# Reading a nanobody interface on a bacterial peptidase domain

The target is a peptidase S24/S26A/S26B/S26C domain-containing protein from Hydrocarboniphaga effusa: MDDVGISAIDIDRQLVRFPSRTFVAQIEGESMIEAGLLDKDFVVAERESHCRHGDIVVALVDGSVTVKYLRDENGEVFLRPANKAHTDIRPKRELQILGLVVGSFRKMV

The starting nanobody: DVQLQASGGGSVQAGGSLRLSCVASQNISDFYPLGWYRQVPGSQRERVALIINEFTSYAGSVEGRFTISRDNAKNSIYLQMNNLKPEDSAVYYCRAKGEGSYWGQGTQVTVSS

The two are predicted to dock like this:
Amino acid sequence: MDDVGISAIDIDRQLVRFPSRTFVAQIEGESMIEAGLLDKDFVVAERESHCRHGDIVVALVDGSVTVKYLRDENGEVFLRPANKAHTDIRPKRELQILGLVVGSFRKMV
Amino acid sequence: DVQLQASGGGSVQAGGSLRLSCVASQNISDFYPLGWYRQVPGSQRERVALIINEFTSYAGSVEGRFTISRDNAKNSIYLQMNNLKPEDSAVYYCRAKGEGSYWGQGTQVTVSS
């Protein structure tokens, strides 16, 4: 019991600081590959955590959920992919930060 | 439509403090971003501070001196302005963005030497 709890808690303890406000989302596509986040990877995100320019966030922008860099430049807040083949997302209607990405994991099997 | 009412402006000597308040006519938890802007006559309105959920951002000229906050229960956003300088004199406007973009009417801040 303790060993299984310790192993599960060890992964959670490395990535999950606030279990009641942490969630996991799966990456779809290649927009974050230059940050090491590949298609089908999982990100661990915290609701209600302080975010800064340059953080990776899970955001709701103009009705779509996405994982991107949060940018604050020249009086404008927008989202930037980690992929040169993709373009910045500049909100037209809404931008909500659903979570601060604090880690990721990839299943190999 | 959302109406925003800004208040708390006034005259203060350099080094002083003021706290601006902006009260919305409806629930501000649905608006992202929320912010404060300022305008000196003859110039464009400039962003002073912005809050999106837990993200805050400040103009370089006010960073470390100003703090934006929000109180969803009171439908209010605030700007705490410390160590005020004459260059901070302006009309300050609150803004809420959601499905539309809404502005308060502004409140005058005057900082004397």

The site combines hydrophobic strand residues, including target Val77, Leu95 and Ile97, with loops around Cys51, Gly75 and Arg93. The nanobody initially engages it mostly through CDR2. Numbering is sequential along each chain, not by an antibody scheme.

Every structure and binding outcome here is computed, not measured. Each round mutates the incumbent, the best binder so far.

## CDR2 and CDR1

Round 1. Binder Phe55 rests against target Cys51, Arg52, Leu70, Asp72 and Ile97. Suppose we swap in F55Y: is that an upgrade?

Prediction: more of a wash. Tyrosine keeps those contacts and hydrogen-bonds to Asp72, with no clear benefit.

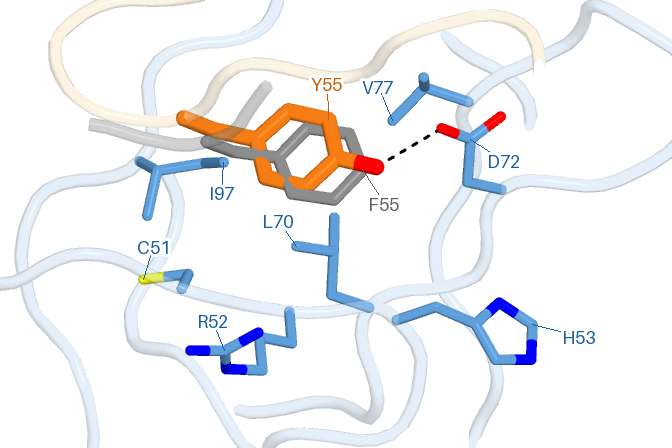
F55Y near target Cys51, Asp72 and Ile97, with the old side chain gray, the new one orange and the target blue. Only one of the repeated predictions is pictured each time, with dashes for its possible hydrogen bonds; the description keeps to bonds found in a majority of the models.

Round 2. F55Q replaces the same ring with an amide. Is binding preserved, improved or reduced?

Prediction: roughly preserved, but in a different pose. Gln55 meets target Phe23 and Arg47, hydrogen-bonding to the latter, so this says little about the original patch.

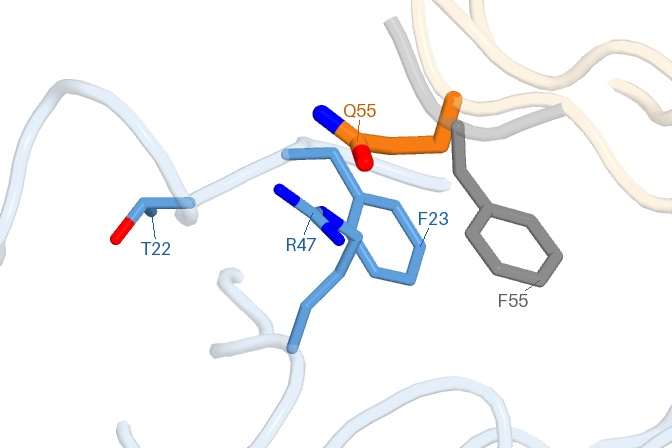
F55Q near target Phe23 and Arg47, with the old binder overlaid on the new pose.

Round 3. Binder Tyr32, in CDR1, leans on target Gln96. Does Y32N diminish binding?

Prediction: yes, diminished. No reliable pose emerges; perhaps asparagine is too small to replace the ring.

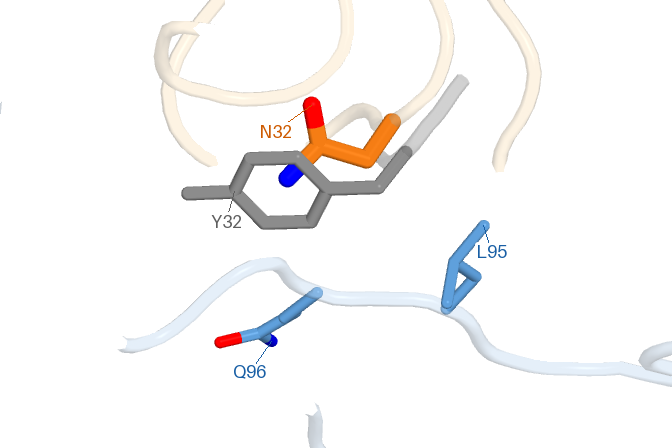
Y32N near target Leu95 and Gln96.

Round 4. F55D puts an acid where the binder's ring meets target Leu70, Asp72 and Ile97. Is this an improvement?

Prediction: no, a regression, with placement uncertain. A negative charge probably suits neither the hydrophobic residues nor Asp72.

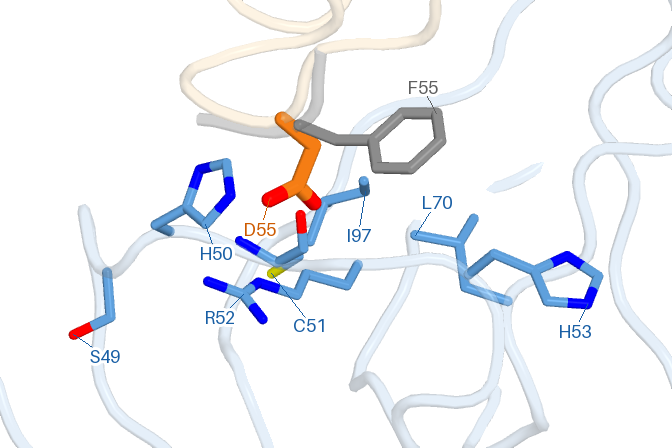
F55D near target Cys51, Leu70 and Ile97, with the variant overlaid on the earlier pose.

Round 5. Binder Thr56 grazes target His50 and Cys51. Would T56P raise or lower binding?

Prediction: lower it, most likely. The model finds no convincing pose. Proline removes a backbone NH and restricts the chain, which may distort CDR2.

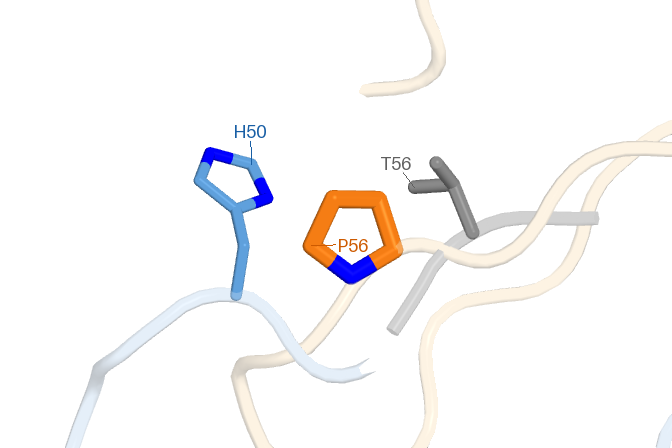
T56P near target His50.

## The CDR2 flank

Round 6. Binder Ser57 hydrogen-bonds to target Asp72. Would S57L be an upgrade?

Prediction: yes, a large one, and S57L joins the incumbent. Leu57 nestles against target Cys51 and Asp72, and the pose shifts. Binder Phe55 leaves target Arg52, Leu70 and Asp72, while binder Tyr32 gains hydrogen bonds to the target backbone at Arg93 and Glu94. The new packing and seating plausibly outweigh serine's lost bond.

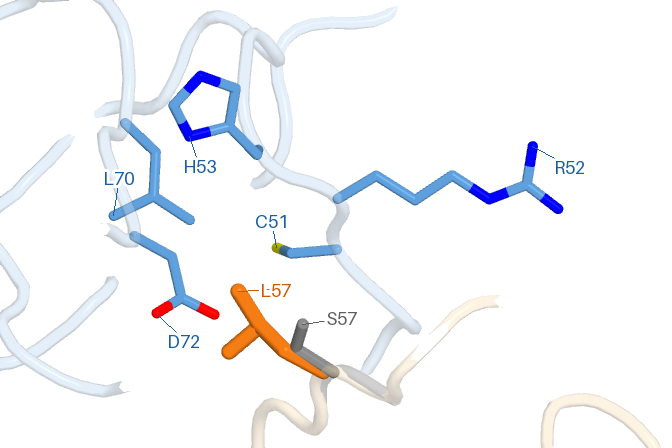
S57L near target Cys51 and Asp72, with the old binder overlaid on the new pose.

Round 7. Binder Tyr58 only brushes target His50. Does Y58R preserve, improve or reduce binding?

Prediction: sharply reduced. Arg58 lies against His50, but binder Arg45 and Arg47 lose their hold on target Asn74. The local contacts do not explain the drop.

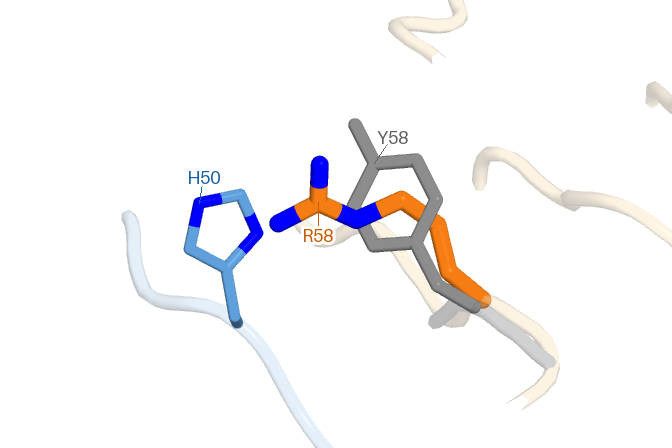
Y58R near target His50.

## Around the rim

Round 8. Binder Tyr32 now lies along target Pro91 to Leu95, bonding to backbone there, while binder Glu54 sits against the like-charged target Glu48. Is binding diminished by Y32H+E54P?

Prediction: yes, greatly, and no dependable pose remains. The smaller ring, the proline or both could be responsible.

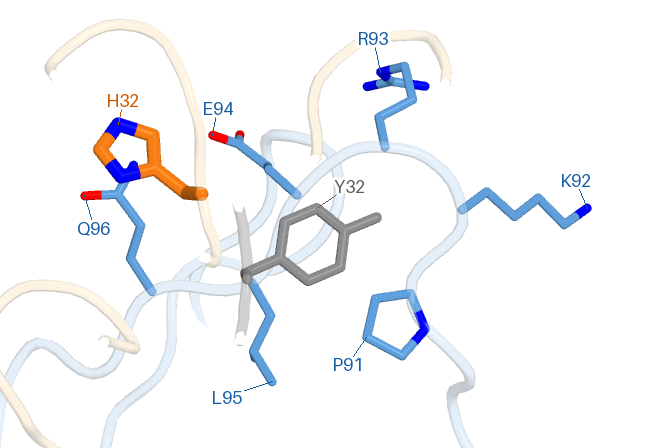
Y32H near target Pro91 through Gln96.

Round 9. E54A removes only the binder's acid beside target Glu48. Is that an improvement?

Prediction: no, a regression. Ala54 still touches Glu48, but binder Tyr32 loses its bonds to target Arg93 and Glu94. Relieving an apparent repulsion need not help, possibly because the seating changes too.

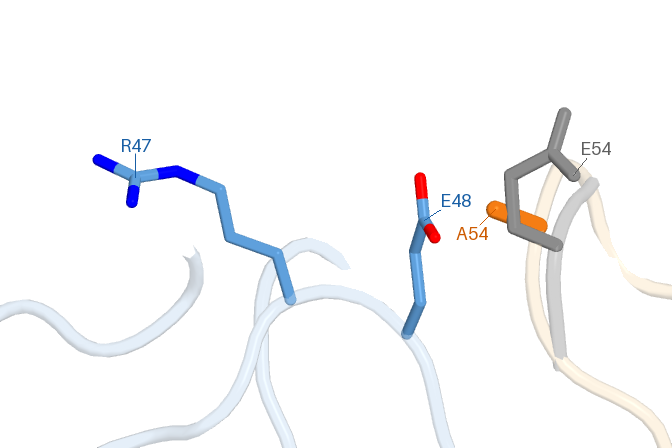
E54A near target Arg47 and Glu48.

Round 10. Binder Arg95, in CDR3, forms a salt bridge with target Glu76 and a hydrogen bond to the Gly75 backbone. Would R95L raise or lower binding?

Prediction: lower it substantially. Leu95 finds no lasting partner, and binder Tyr32 again slips from target Arg93. This spot seems to need a long, positive hydrogen-bond donor.

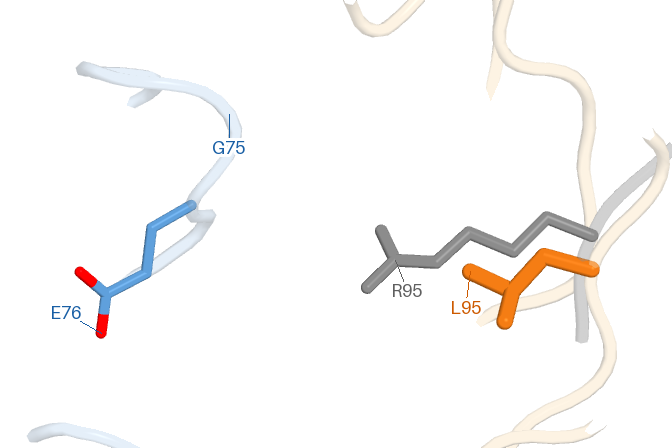
R95L near target Gly75 and Glu76.

## Packing around Cys51 and Val77

Round 11. Binder Phe55 now lies between target Arg47 to Cys51 and Ile97 to Gly99. Binder Thr56 hydrogen-bonds to target His50 and pairs backbones with Cys51. Would F55V+T56F be an upgrade?

Prediction: no, a steep downgrade, without a trustworthy pose. Valine may underfill the space and phenylalanine cannot make threonine's side-chain bond, but their effects are inseparable here.

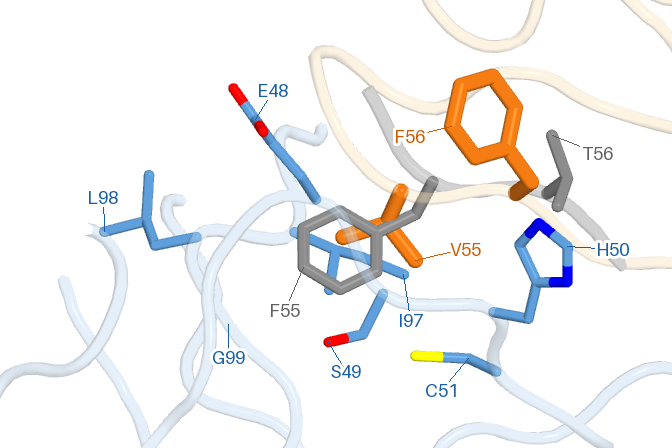
F55V+T56F near target His50, Cys51 and Ile97.

Round 12. Binder Leu57 contacts target Cys51 and Asp72. Does L57V preserve, improve or reduce binding?

Prediction: greatly reduced. Valine only skims target His50, Cys51 and Leu70, and binder contacts with target Asn74 disappear. Being shorter and branched next to the backbone, it probably fits poorly despite being hydrophobic.

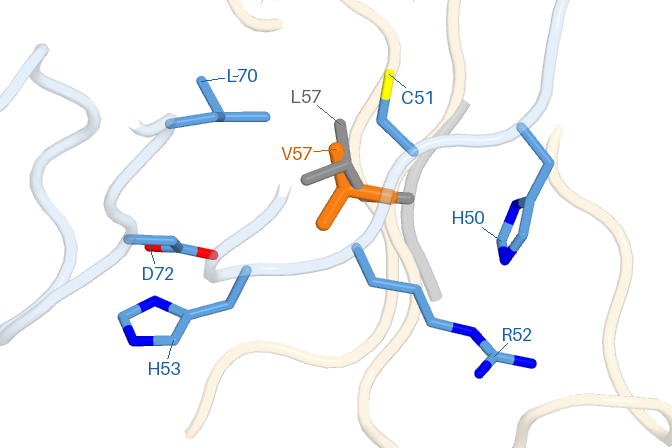
L57V near target Cys51, Leu70 and Asp72.

Round 13. Binder Leu50 sits against target Gly75. Does L50Y diminish binding?

Prediction: yes, severely. Tyr50 bonds to the Gly75 backbone and touches target Val77, yet binder Tyr32 loses its bonds to target Arg93 and Glu94. The extra bulk may push the nanobody out of position.

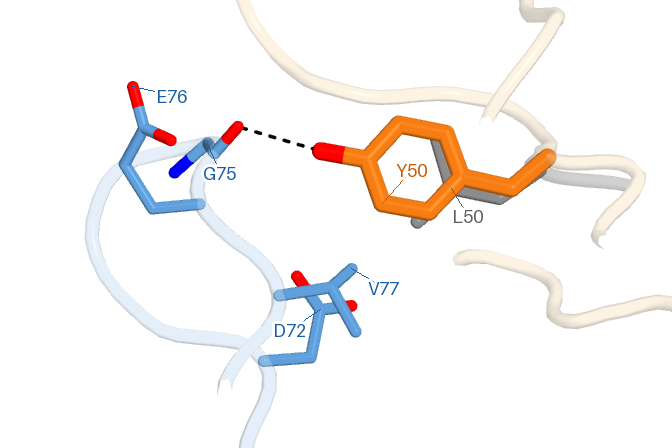
L50Y near target Gly75 and Val77.

Round 14. Binder Tyr32 bonds to the target's Arg93 loop, and binder Phe55 spans target Glu48 to Ile97. Is Y32W+F55L an improvement?

Prediction: no, a major regression. Trp32 covers the loop without the hydrogen bonds, while Leu55 retains only target Ser49, Cys51 and Ile97. Either loss could matter.

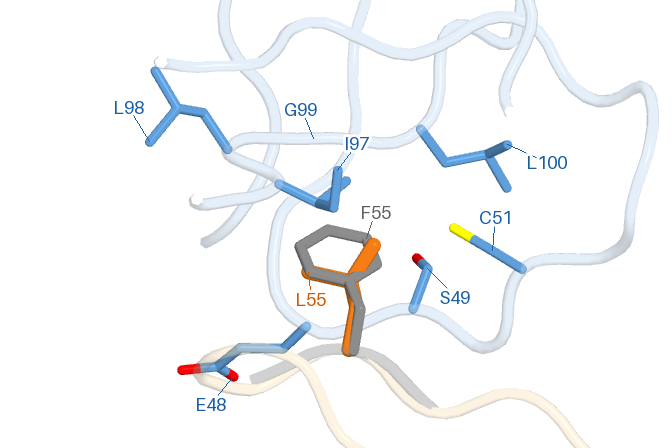
F55L near target Ser49, Cys51 and Ile97.

Round 15. Binder Ile52 touches target Val77, Leu95 and Ile97, and binder Arg95 pairs with target Glu76. Would I52L+R95N raise or lower binding?

Prediction: lower it, most likely. Leu52 gives up Val77 but pairs backbones with Ile97, and Asn95 has no stable contact. The missing salt bridge is a suspect, as in round 10, though neither mutation is isolated.

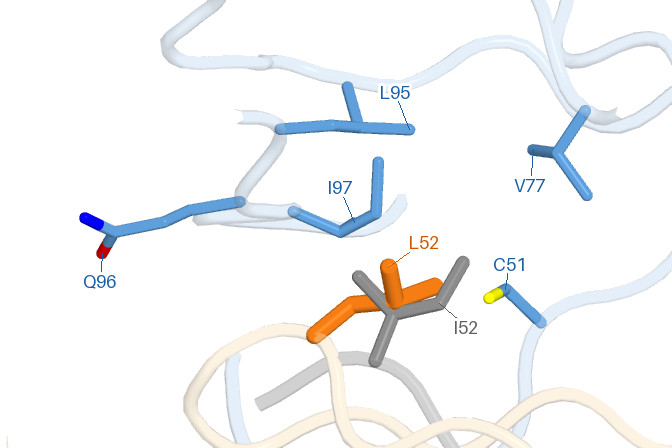
I52L near target Val77, Leu95 and Ile97.

Round 16. Binder Pro33 hardly reaches target Gly75 and Val77, while binder Phe55 lies beside target Glu48 and Ile97. Would P33M+F55Y be an upgrade?

Prediction: yes, an upgrade, and both mutations enter the incumbent. Met33 packs against Val77. Tyr55 bonds to the Glu48 backbone and reaches target Leu100, and binder Thr56 gains bonds to target Ser49. These gains apparently outweigh binder Tyr32's lost bonds to target Arg93 and Glu94, although this round cannot divide the credit.

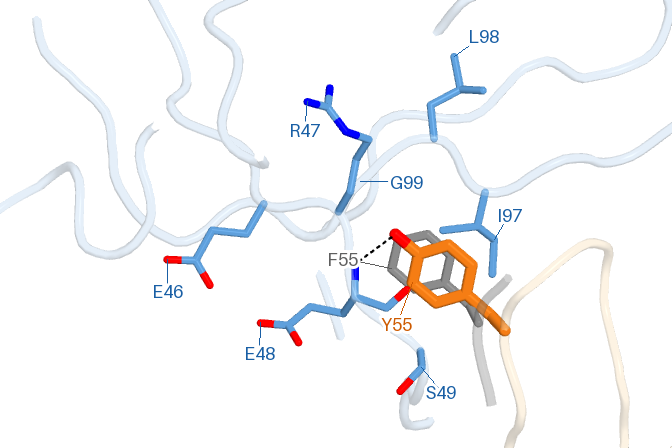
F55Y near target Glu48, Ser49 and Ile97.

## CDR2 along the Glu48 to Arg52 loop

Round 17. Binder Thr56 hydrogen-bonds to target Ser49, His50 and Cys51, and binder Leu57 touches target Cys51, Arg52 and Asp72. Does T56Y+L57H preserve, improve or reduce binding?

Prediction: heavily reduced. Tyr56 makes no persistent contact, His57 just grazes Asp72, and binder Met33 and Tyr37 lose target Val77 and Gly75. One or both rings may disrupt the close fit.

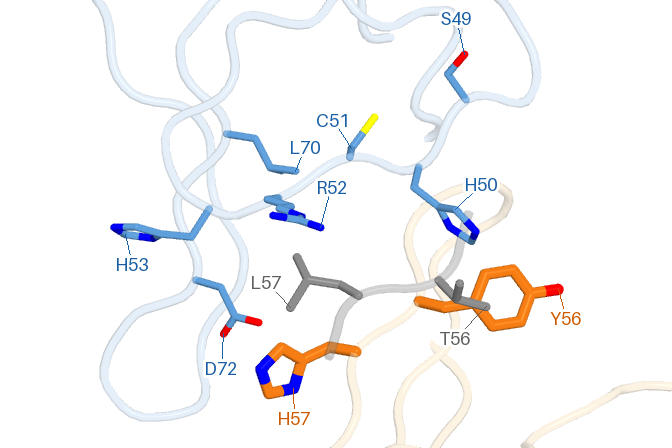
T56Y+L57H near target Ser49, His50, Cys51 and Asp72.

Round 18. L57G removes the binder side chain resting on target Cys51, Arg52 and Asp72. Is binding diminished?

Prediction: yes, diminished. Gly57 scarcely meets Asp72, and binder Met33 and Ile52 let go of target Val77 and Ile97. Leucine's shape seems to help seat the whole interface.

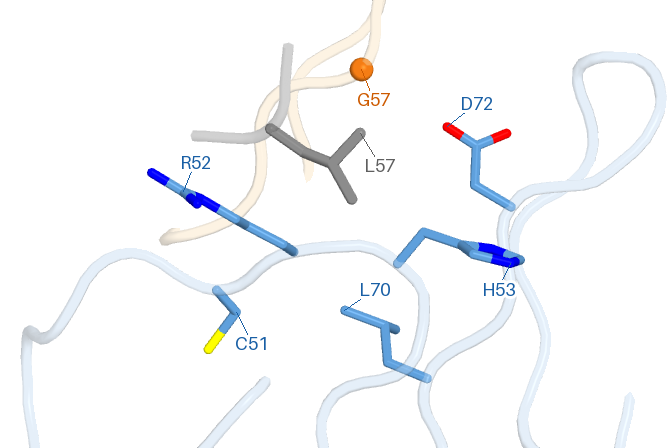
L57G near target Cys51, Arg52 and Asp72.

Round 19. Binder Tyr55 hydrogen-bonds to the backbone of target Glu48. Is Y55F an improvement?

Prediction: no, a regression. Phe55 still packs against target Glu48, Cys51 and Ile97 but lacks that bond. This isolates a benefit from the hydroxyl that round 1 did not show, probably because the pose now offers it a different partner.

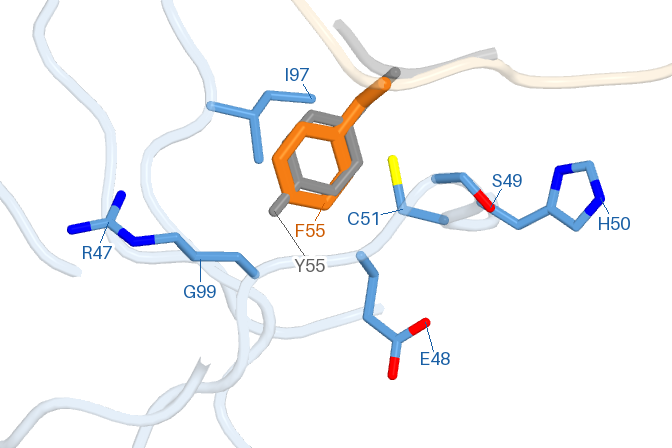
Y55F near target Glu48, Cys51 and Ile97.

## The whole interface

The best design carries P33M+F55Y+S57L. It has a confidently modelled interface and is predicted to bind far better than the start.

Its sequence: DVQLQASGGGSVQAGGSLRLSCVASQNISDFYMLGWYRQVPGSQRERVALIINEYTLYAGSVEGRFTISRDNAKNSIYLQMNNLKPEDSAVYYCRAKGEGSYWGQGTQVTVSS

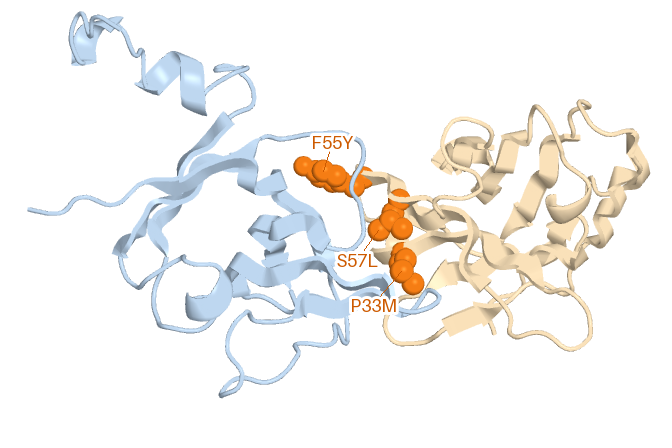
The final complex, with the target pale blue, the binder pale orange and the changed side chains as orange spheres.

The predictions favor an interface built around CDR2: leucine at binder position 57 against target Cys51 and Asp72, tyrosine at 55 bonding to the target's Glu48 backbone, and threonine at 56 hydrogen-bonding along target Ser49 to Cys51. Binder Ile52 and Met33 supply hydrophobic cover for target Val77, though methionine's own contribution is unproven. Around that core, they favor keeping binder Tyr32 on the target's Arg93 loop and binder Arg95 paired with target Glu76.

On the binder, they argue against shrinking positions 32 or 57, an acid at 55, proline at 56, tyrosine at 50, and replacing Glu54 with alanine or Tyr58 with arginine. Above all, they favor side chains that fit the whole pose, since one new contact can cost others across the interface.